The target, an ankyrin repeat protein from Stenotrophomonas: MLPCSPGPQTLAQLRGHSNYLAVMEALDPAVRTCSLAQAMRGSALIGNIAGVLALLDAGVPATSSDLEAALISVQPGGLAAARLLFDAGARLAHVH

The starting design, a 69-residue minibinder: SVEEIVAKIRAIKKKAPEQFKKYFRLAERAVKKGDFERIFEVLKEMRNAVLSSGSKKGYESFKLLVGFI

The two are predicted to dock like this:
């Protein structure tokens, strides 16, 4: 749907995992073909808390880019996403 | 280095609206202490203030602060 560069880890790699359906249902359709890292950043930016949670539960690491996206999100869910990412280990790139 | 980060915080602060400069001062202090939790809390507080204010200049200054540190 929306153009994303598929990465080495995609939603398709979760097929057969117990997390696959949970992630599929939680993600915005526009990011389902993206790499999981891009899906995490995209979910953070749009304040999709369910998407962030599902990706974290599936073992996708929380990165500084994800935390930055959540913090600059104008959506109400951005704050909650930022807290979740920080608690999962995401830190700001330059001050850690 | 901490010195480089502080210099950038101060540069961004110079252009920020006055009502948000306190968050830059708090962020600088937290960076000097290496207090990651406090840095994160300051950014969350600034985000809330900027978004509730509707200030476009405040939001741009906030994005610069977040992206740099």
């Amino acid at each position: 749907m929306l153009p994303c560069s598929p990465g080495p880890q995609t939603l398709a790699q979760l097929r057969g995992h117990s997390n696959y359906l949970a992630v599929m249902e939680a993600l915005d359709p526009a990011v389902r073909t993206c790499s999981l890292a891009q899906a995490m950043r995209g979910s953070a930016l749009i304040g999709n808390i369910a998407g962030v949670l599902a990706l974290l539960d599936a073992g996708v690491p929380a990165t500084s880019s994800d935390l930055e996206a959540a913090l600059i999100s104008v959506q109400p869910g951005g704050l909650a996403a930022a807290r979740l990412l920080f608690d999962a280990g995401a830190r700001l790139a330059h001050v850690h | 280095s901490v010195e480089e980060i502080v210099a950038k915080i101060r540069a961004i602060k110079k252009k920020a609206p006055e009502q948000f400069k306190k968050y830059f001062r708090l962020a600088e202090r937290a960076v000097k202490k290496g207090d990651f939790e406090r840095i994160f809390e300051v950014l969350k507080e600034m985000r809330n203030a900027v978004l509730s204010s509707g200030s476009k200049k405040g939001y741009e200054s906030f994005k610069l602060l977040v992206g740099f540190i």

The site combined a largely hydrophobic helical surface, including target Leu67, Leu71, Ile72, Leu79 and Phe86, with a loop around Val74 and a tail ending at His96. The binder met it mainly through its third and fourth helices and its last residue. All structures and binding effects described here came from computation rather than measurement. Each round made one or more swaps in the template, the best design up to that point.

## Round 1: Leu43

Phenylalanine went in place of binder Leu43, which lay in the third helix against target Leu71 and Leu92. The predicted effect was strongly negative. No reliable bound arrangement emerged, so the cause is uncertain, but the ring may have been too large for the space between those leucines.

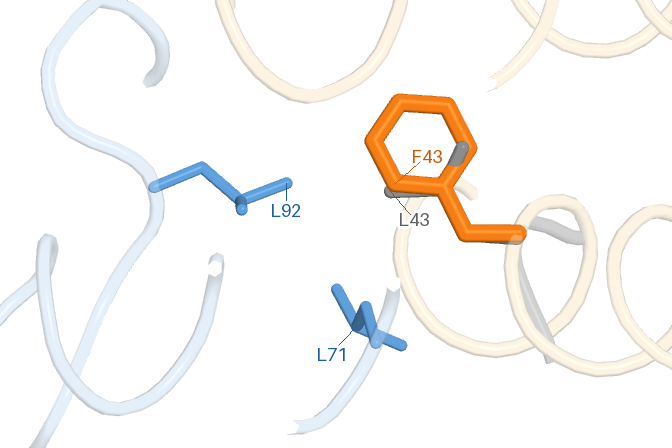
Phenylalanine (new side chain, orange) in place of Leu43 (old, gray), with target Leu71 and Leu92 (blue). Throughout, dashed lines are the polar contacts of just the one model drawn; only those that persist from model to model count as bonds in the text.

## Round 2: Ile69

Leucine went in place of the binder's terminal Ile69, which touched target Leu92 and Val95 and made backbone hydrogen bonds with His94 and Val95. The variant was predicted to bind better and became the template. Leu69 still touched target Val95, while its backbone now paired with Ala93 and His94. Branching farther from the backbone may have let it settle more easily along the tail.

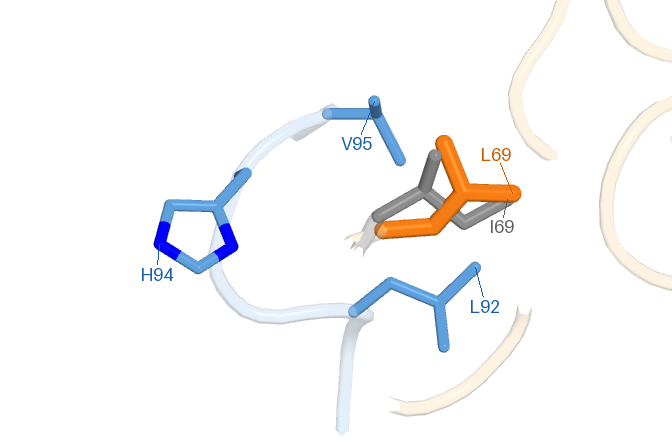
Leucine in place of Ile69, with target Leu92, His94 and Val95.

## Round 3: Glu37, Phe40 and Gly67

The binder received phenylalanine in place of Glu37, tyrosine in place of Phe40 and proline in place of Gly67. Glu37 had touched target Phe86, Phe40 had rested on target Ala82, Arg83 and Phe86, and Gly67 had grazed target Glu68 and His94. Predicted binding was far worse, and the complex could not be modelled with confidence. A buried hydroxyl or a proline distorting the fourth helix could have been responsible, but the swaps were not separated.

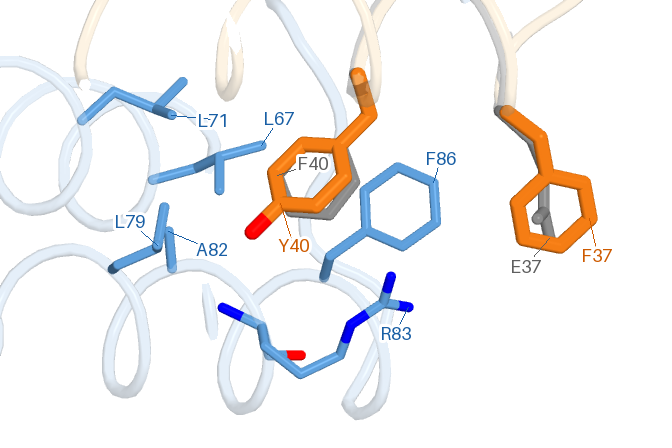
Tyrosine in place of Phe40 and phenylalanine in place of Glu37, overlaid on the template's pose near target Ala82, Arg83 and Phe86.

## Round 4: Arg47

Tyrosine was tried in place of binder Arg47. From the third helix, the arginine had hydrogen-bonded to the backbone of target Leu71, Ser73 and Gln75 and lain against Leu71, Gly78 and Leu79. The swap had a large negative predicted effect and left the binder's placement uncertain. Arginine can donate hydrogen bonds in several directions at once, which tyrosine's lone hydroxyl probably could not reproduce.

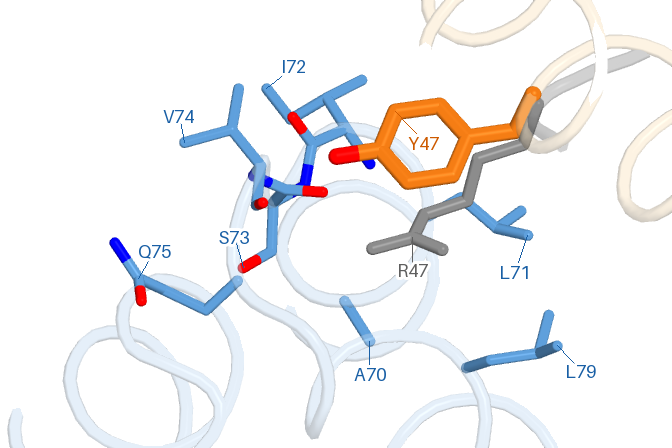
Tyrosine in place of Arg47, overlaid on the template's pose near target Leu71, Ser73 and Gln75.

## Round 5: Val66

In the binder's fourth helix, asparagine went in place of Val66, which nestled against target Glu68, Leu71 and Ile72. This design was predicted to bind far worse, with no dependable model of the complex. A polar amide would likely have given up water here without finding good hydrogen-bond partners in return.

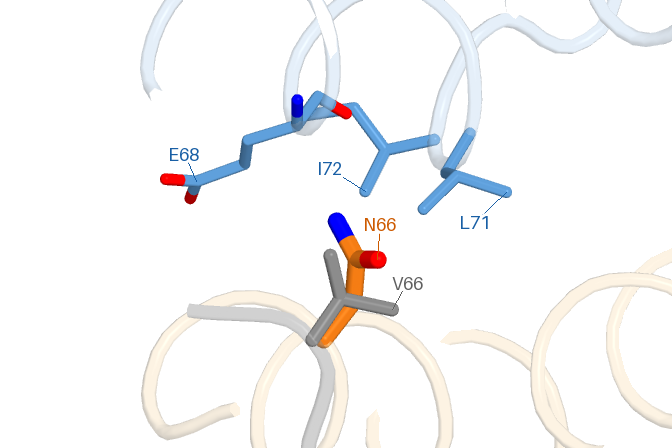
Asparagine in place of Val66, overlaid on the template's pose near target Glu68, Leu71 and Ile72.

## Round 6: Leu43

Isoleucine went in place of binder Leu43, which in this template touched target Leu92. The predicted effect was negative. Ile43 touched target Leu71 instead, and binder Arg47 lost contact with target Gly78. Since leucine and isoleucine are the same size, the result suggested that shape mattered at this position.

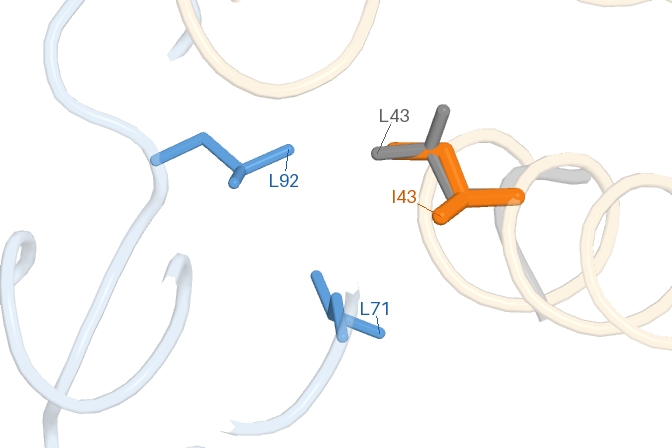
Isoleucine in place of Leu43, with target Leu71 and Leu92.

## Round 7: Phe36

Early in the binder's third helix, aspartate went in place of Phe36, which leaned on target Val95 and His96. The predicted effect was positive, and the swap joined Leu69 in the template. Asp36 formed a salt bridge with target Arg91 and a hydrogen bond to His96. Elsewhere, binder Phe40, Leu43 and Leu69 gained contacts with target Leu67, Leu71 and Leu92, respectively. Exchanging a bulky ring for a small polar group may have let the interface seat more closely, so the gain need not have come from the charge.

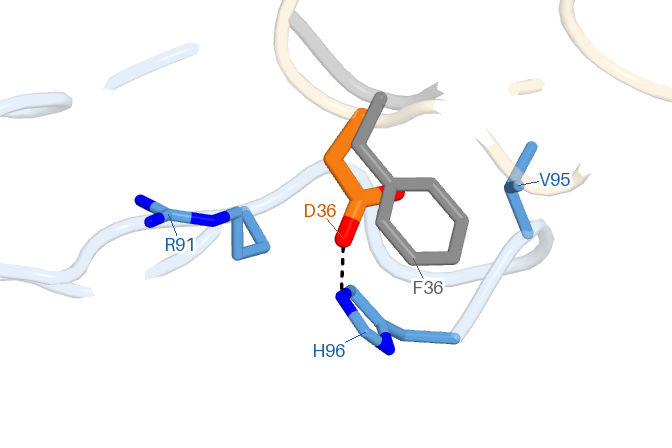
Aspartate in place of Phe36, with target Arg91, Val95 and His96.

## Round 8: Leu64

Phenylalanine went in place of binder Leu64, a fourth-helix residue with no lasting contact with the target. Predicted binding was about the same, and the template kept its leucine. The ring found no consistent partner either, which probably explained the lack of effect.

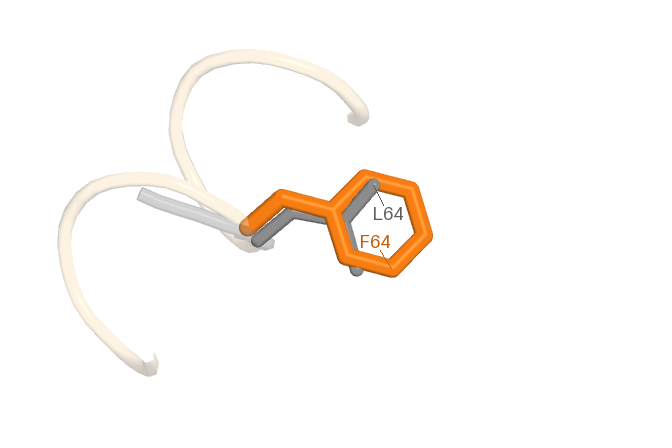
Phenylalanine in place of Leu64, with no target residue near enough to draw.

## Round 9: Phe40, Val66 and Phe68

This round put tyrosine in place of both binder Phe40 and Val66, and asparagine in place of Phe68. Phe40 had sat against target Leu67, Ala82, Arg83 and Phe86, and Val66 against target Glu68, Leu71 and Ile72, while the Phe68 backbone had bonded to target His94. Together the swaps had a strongly negative predicted effect, and no trustworthy complex resulted. Either tyrosine might have crowded a hydrophobic contact, though no single swap could be blamed.

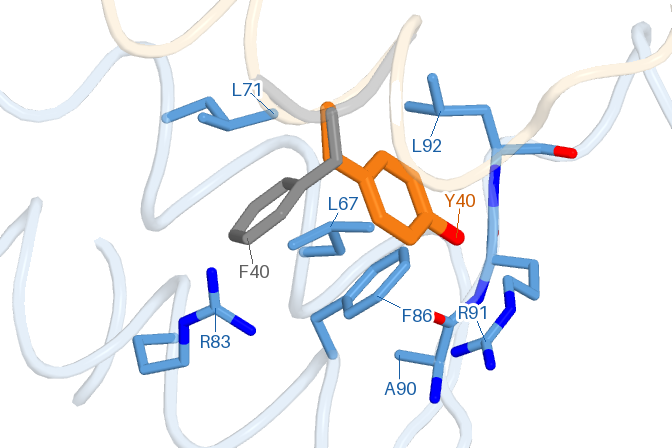
Tyrosine in place of Phe40, overlaid on the template's pose near target Leu67, Arg83 and Phe86.

## Round 10: Lys44

Phenylalanine went in place of binder Lys44, which touched target Leu79 from the third helix and held its positive charge near that of target Arg83. The variant was predicted to bind worse. Phe44 kept the Leu79 contact and removed the charge repulsion, so the contacts did not explain the loss. A rigid ring may simply have fitted poorly.

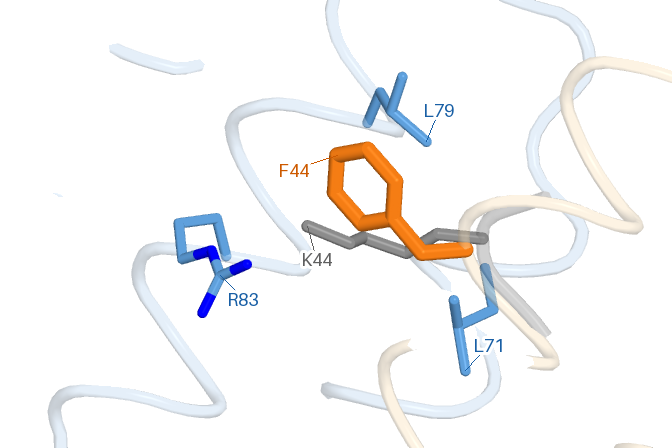
Phenylalanine in place of Lys44, with target Leu71, Leu79 and Arg83.

## Round 11: Asp36

Serine was tried in place of binder Asp36, which had a salt bridge to target Arg91 and a hydrogen bond to His96. The predicted effect was neutral, and aspartate stayed. Ser36 only brushed target Phe86, Arg91, Val95 and His96. The salt bridge therefore looked dispensable, and the earlier gain probably owed more to removing phenylalanine.

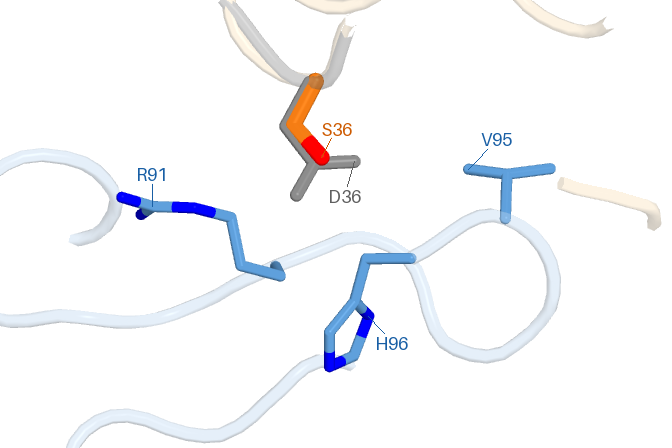
Serine in place of Asp36, with target Arg91, Val95 and His96.

## Round 12: Phe40

Glutamine went in place of binder Phe40, whose ring lay among target Leu67, Ala82, Arg83 and Phe86. Far worse binding was predicted, without a convincing placement on the target. A flexible polar side chain was presumably a poor substitute for a broad hydrophobic surface at the center of the site.

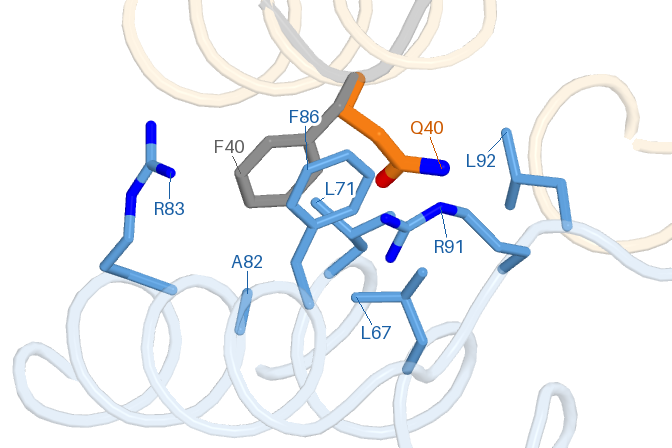
Glutamine in place of Phe40, overlaid on the template's pose near target Leu67, Ala82, Arg83 and Phe86.

## Round 13: Glu37, Lys44 and Phe68

The binder received arginine in place of Glu37 and alanine in place of both Lys44 and Phe68. In this template, Glu37 touched target Phe86 and formed a salt bridge with Arg83. Lys44 lay on target Leu79 near Arg83, and the Phe68 backbone bonded to target His94. The combination was predicted to bind better, and all three swaps entered the template.

Arg37 kept the contact with target Phe86 and formed a salt bridge with Asp87. Ala44 still touched target Leu79, while Ala68 only skimmed target His94, which gained a hydrogen bond to the backbone of binder Gly67. Binder Leu69 traded its backbone bond with target Ala93 for one with Val95. The new charge pair and reduced repulsion near target Arg83 may both have helped, but their shares were unknown.

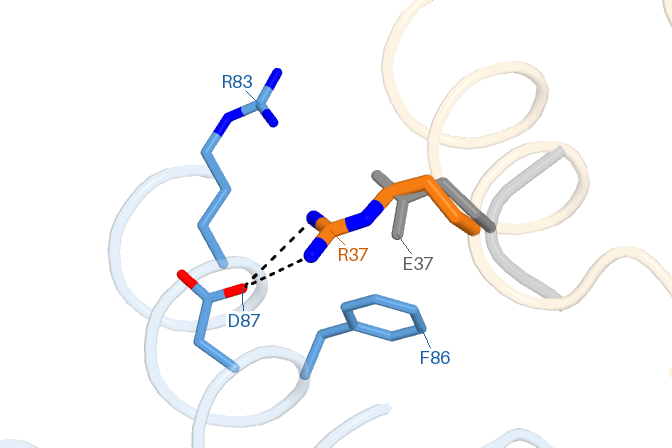
Arginine in place of Glu37, with target Arg83, Phe86 and Asp87.

## Round 14: Leu51

Late in the binder's third helix, glycine went in place of Leu51, which touched target Val74. Predicted binding hardly changed, and the swap was not kept. Gly51 made no stable contact, and binder Arg47 lost its bond to target Gln75 and its packing against Leu71 and Gly78. The contacts did not explain why these losses were tolerated.

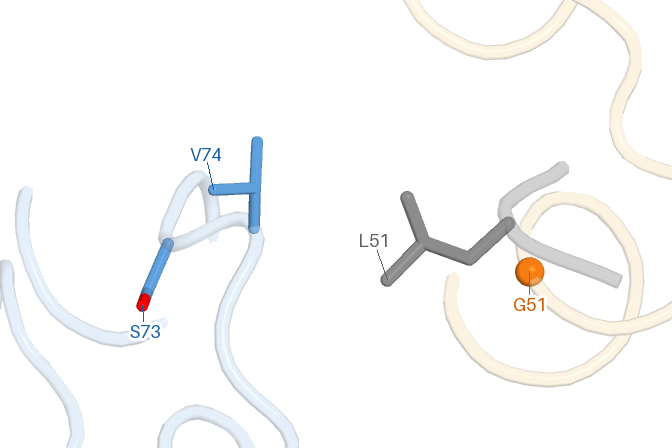
Glycine in place of Leu51, with target Ser73 and Val74.

## Round 15: Asp36, Phe40 and Leu43

Arginine went in place of binder Asp36, isoleucine in place of Phe40 and methionine in place of Leu43. Asp36 had touched target Phe86 and paired with Arg91, Phe40 had met target Leu67, Ala82, Arg83 and Phe86, and Leu43 had met target Leu71 and Leu92. The predicted effect was negative.

Arg36 touched target Phe86 and bonded to the His96 backbone, but brought a like charge near Arg91. Ile40 reached target Leu92 while losing Ala82 and Arg83, and Met43 scarcely met target Leu71. Binder Arg47 also lost packing against target Leu71 and Leu79. Repulsion and a looser hydrophobic center were both plausible causes.

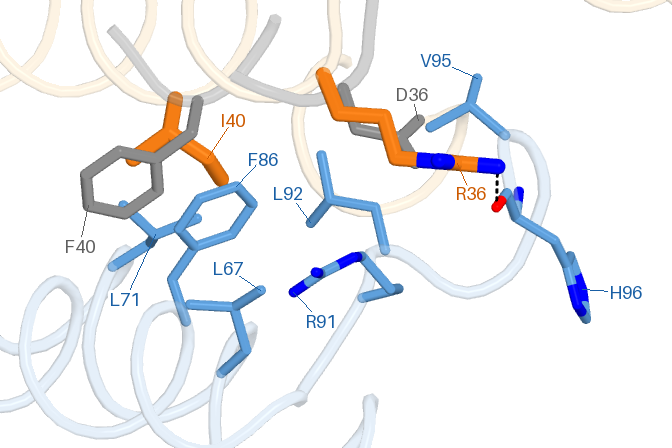
Isoleucine in place of Phe40 and arginine in place of Asp36, with target Leu67, Phe86, Arg91, Leu92 and His96.

## Round 16: Ala44

Leucine went in place of binder Ala44, which touched target Leu79. The variant was predicted to bind about as well as the template, which kept alanine. Leu44 reached target Arg83 as well as Leu79, but binder Asp36 and Arg47 lost contact with target Phe86 and Leu79, respectively. The gain and losses may have cancelled.

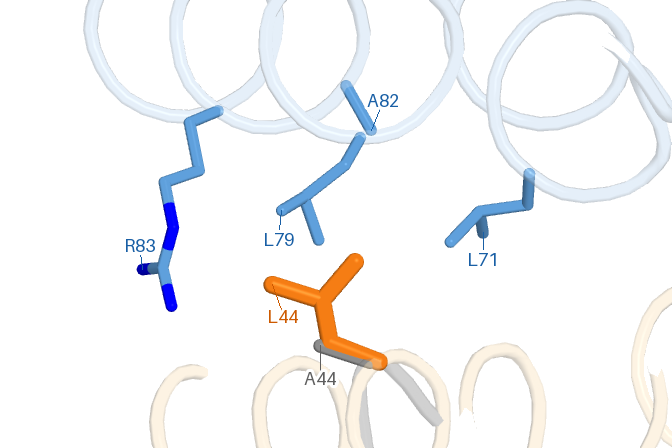
Leucine in place of Ala44, with target Leu71, Leu79, Ala82 and Arg83.

## Round 17: Ala68

At the end of the binder's fourth helix, methionine went in place of Ala68, which grazed target His94. The predicted effect was negligible, and alanine remained. Met68 made similarly faint contact, and binder Gly67 lost its backbone bond to target His94. The longer side chain apparently found little to engage.

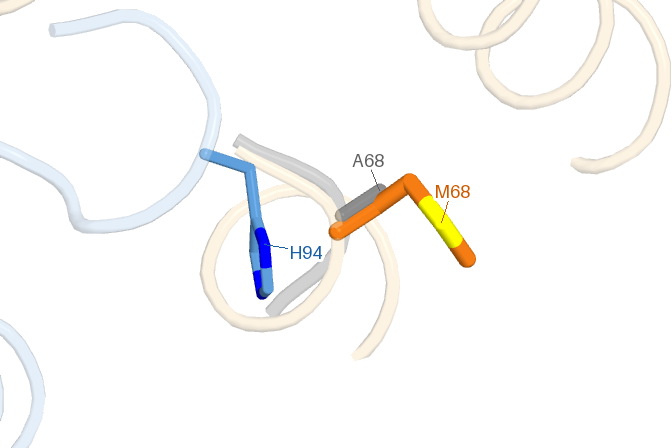
Methionine in place of Ala68, with target His94.

## What the predictions favored

The best design was the template from round 13: SVEEIVAKIRAIKKKAPEQFKKYFRLAERAVKKGDDRRIFEVLAEMRNAVLSSGSKKGYESFKLLVGAL

It carried aspartate in place of Phe36, arginine in place of Glu37, alanine in place of Lys44 and Phe68, and leucine in place of Ile69. It was predicted to bind far better than the starting design, with a confidently modelled interface.

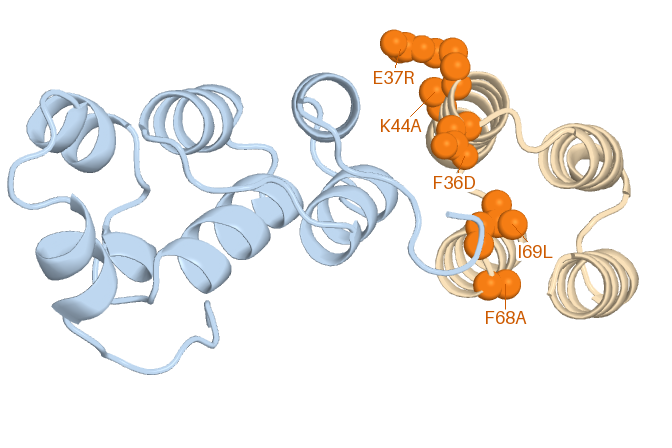
The final complex, with the target pale blue, the binder pale orange and the changed side chains as orange spheres.

The predictions favored a closely fitted hydrophobic center on the binder: phenylalanine at 40 against target Leu67 and Phe86, leucine at 43 between target Leu71 and Leu92, and valine at 66 against target Leu71 and Ile72. Flanking it, they favored arginine at 47 to hydrogen-bond with the target's backbone, and leucine at 69, paired backbone to backbone with the target's tail.

Around that center, a small polar residue suited binder position 36, and alanine or leucine suited 44. Arginine at 37, facing target Asp87, was supported only as part of a combination, while binder positions 51, 64 and 68 tolerated the single swaps tried. The predictions argued against aromatic rings at 36, 43, 44 and 47, isoleucine at 43, and polar amides at 40 and 66.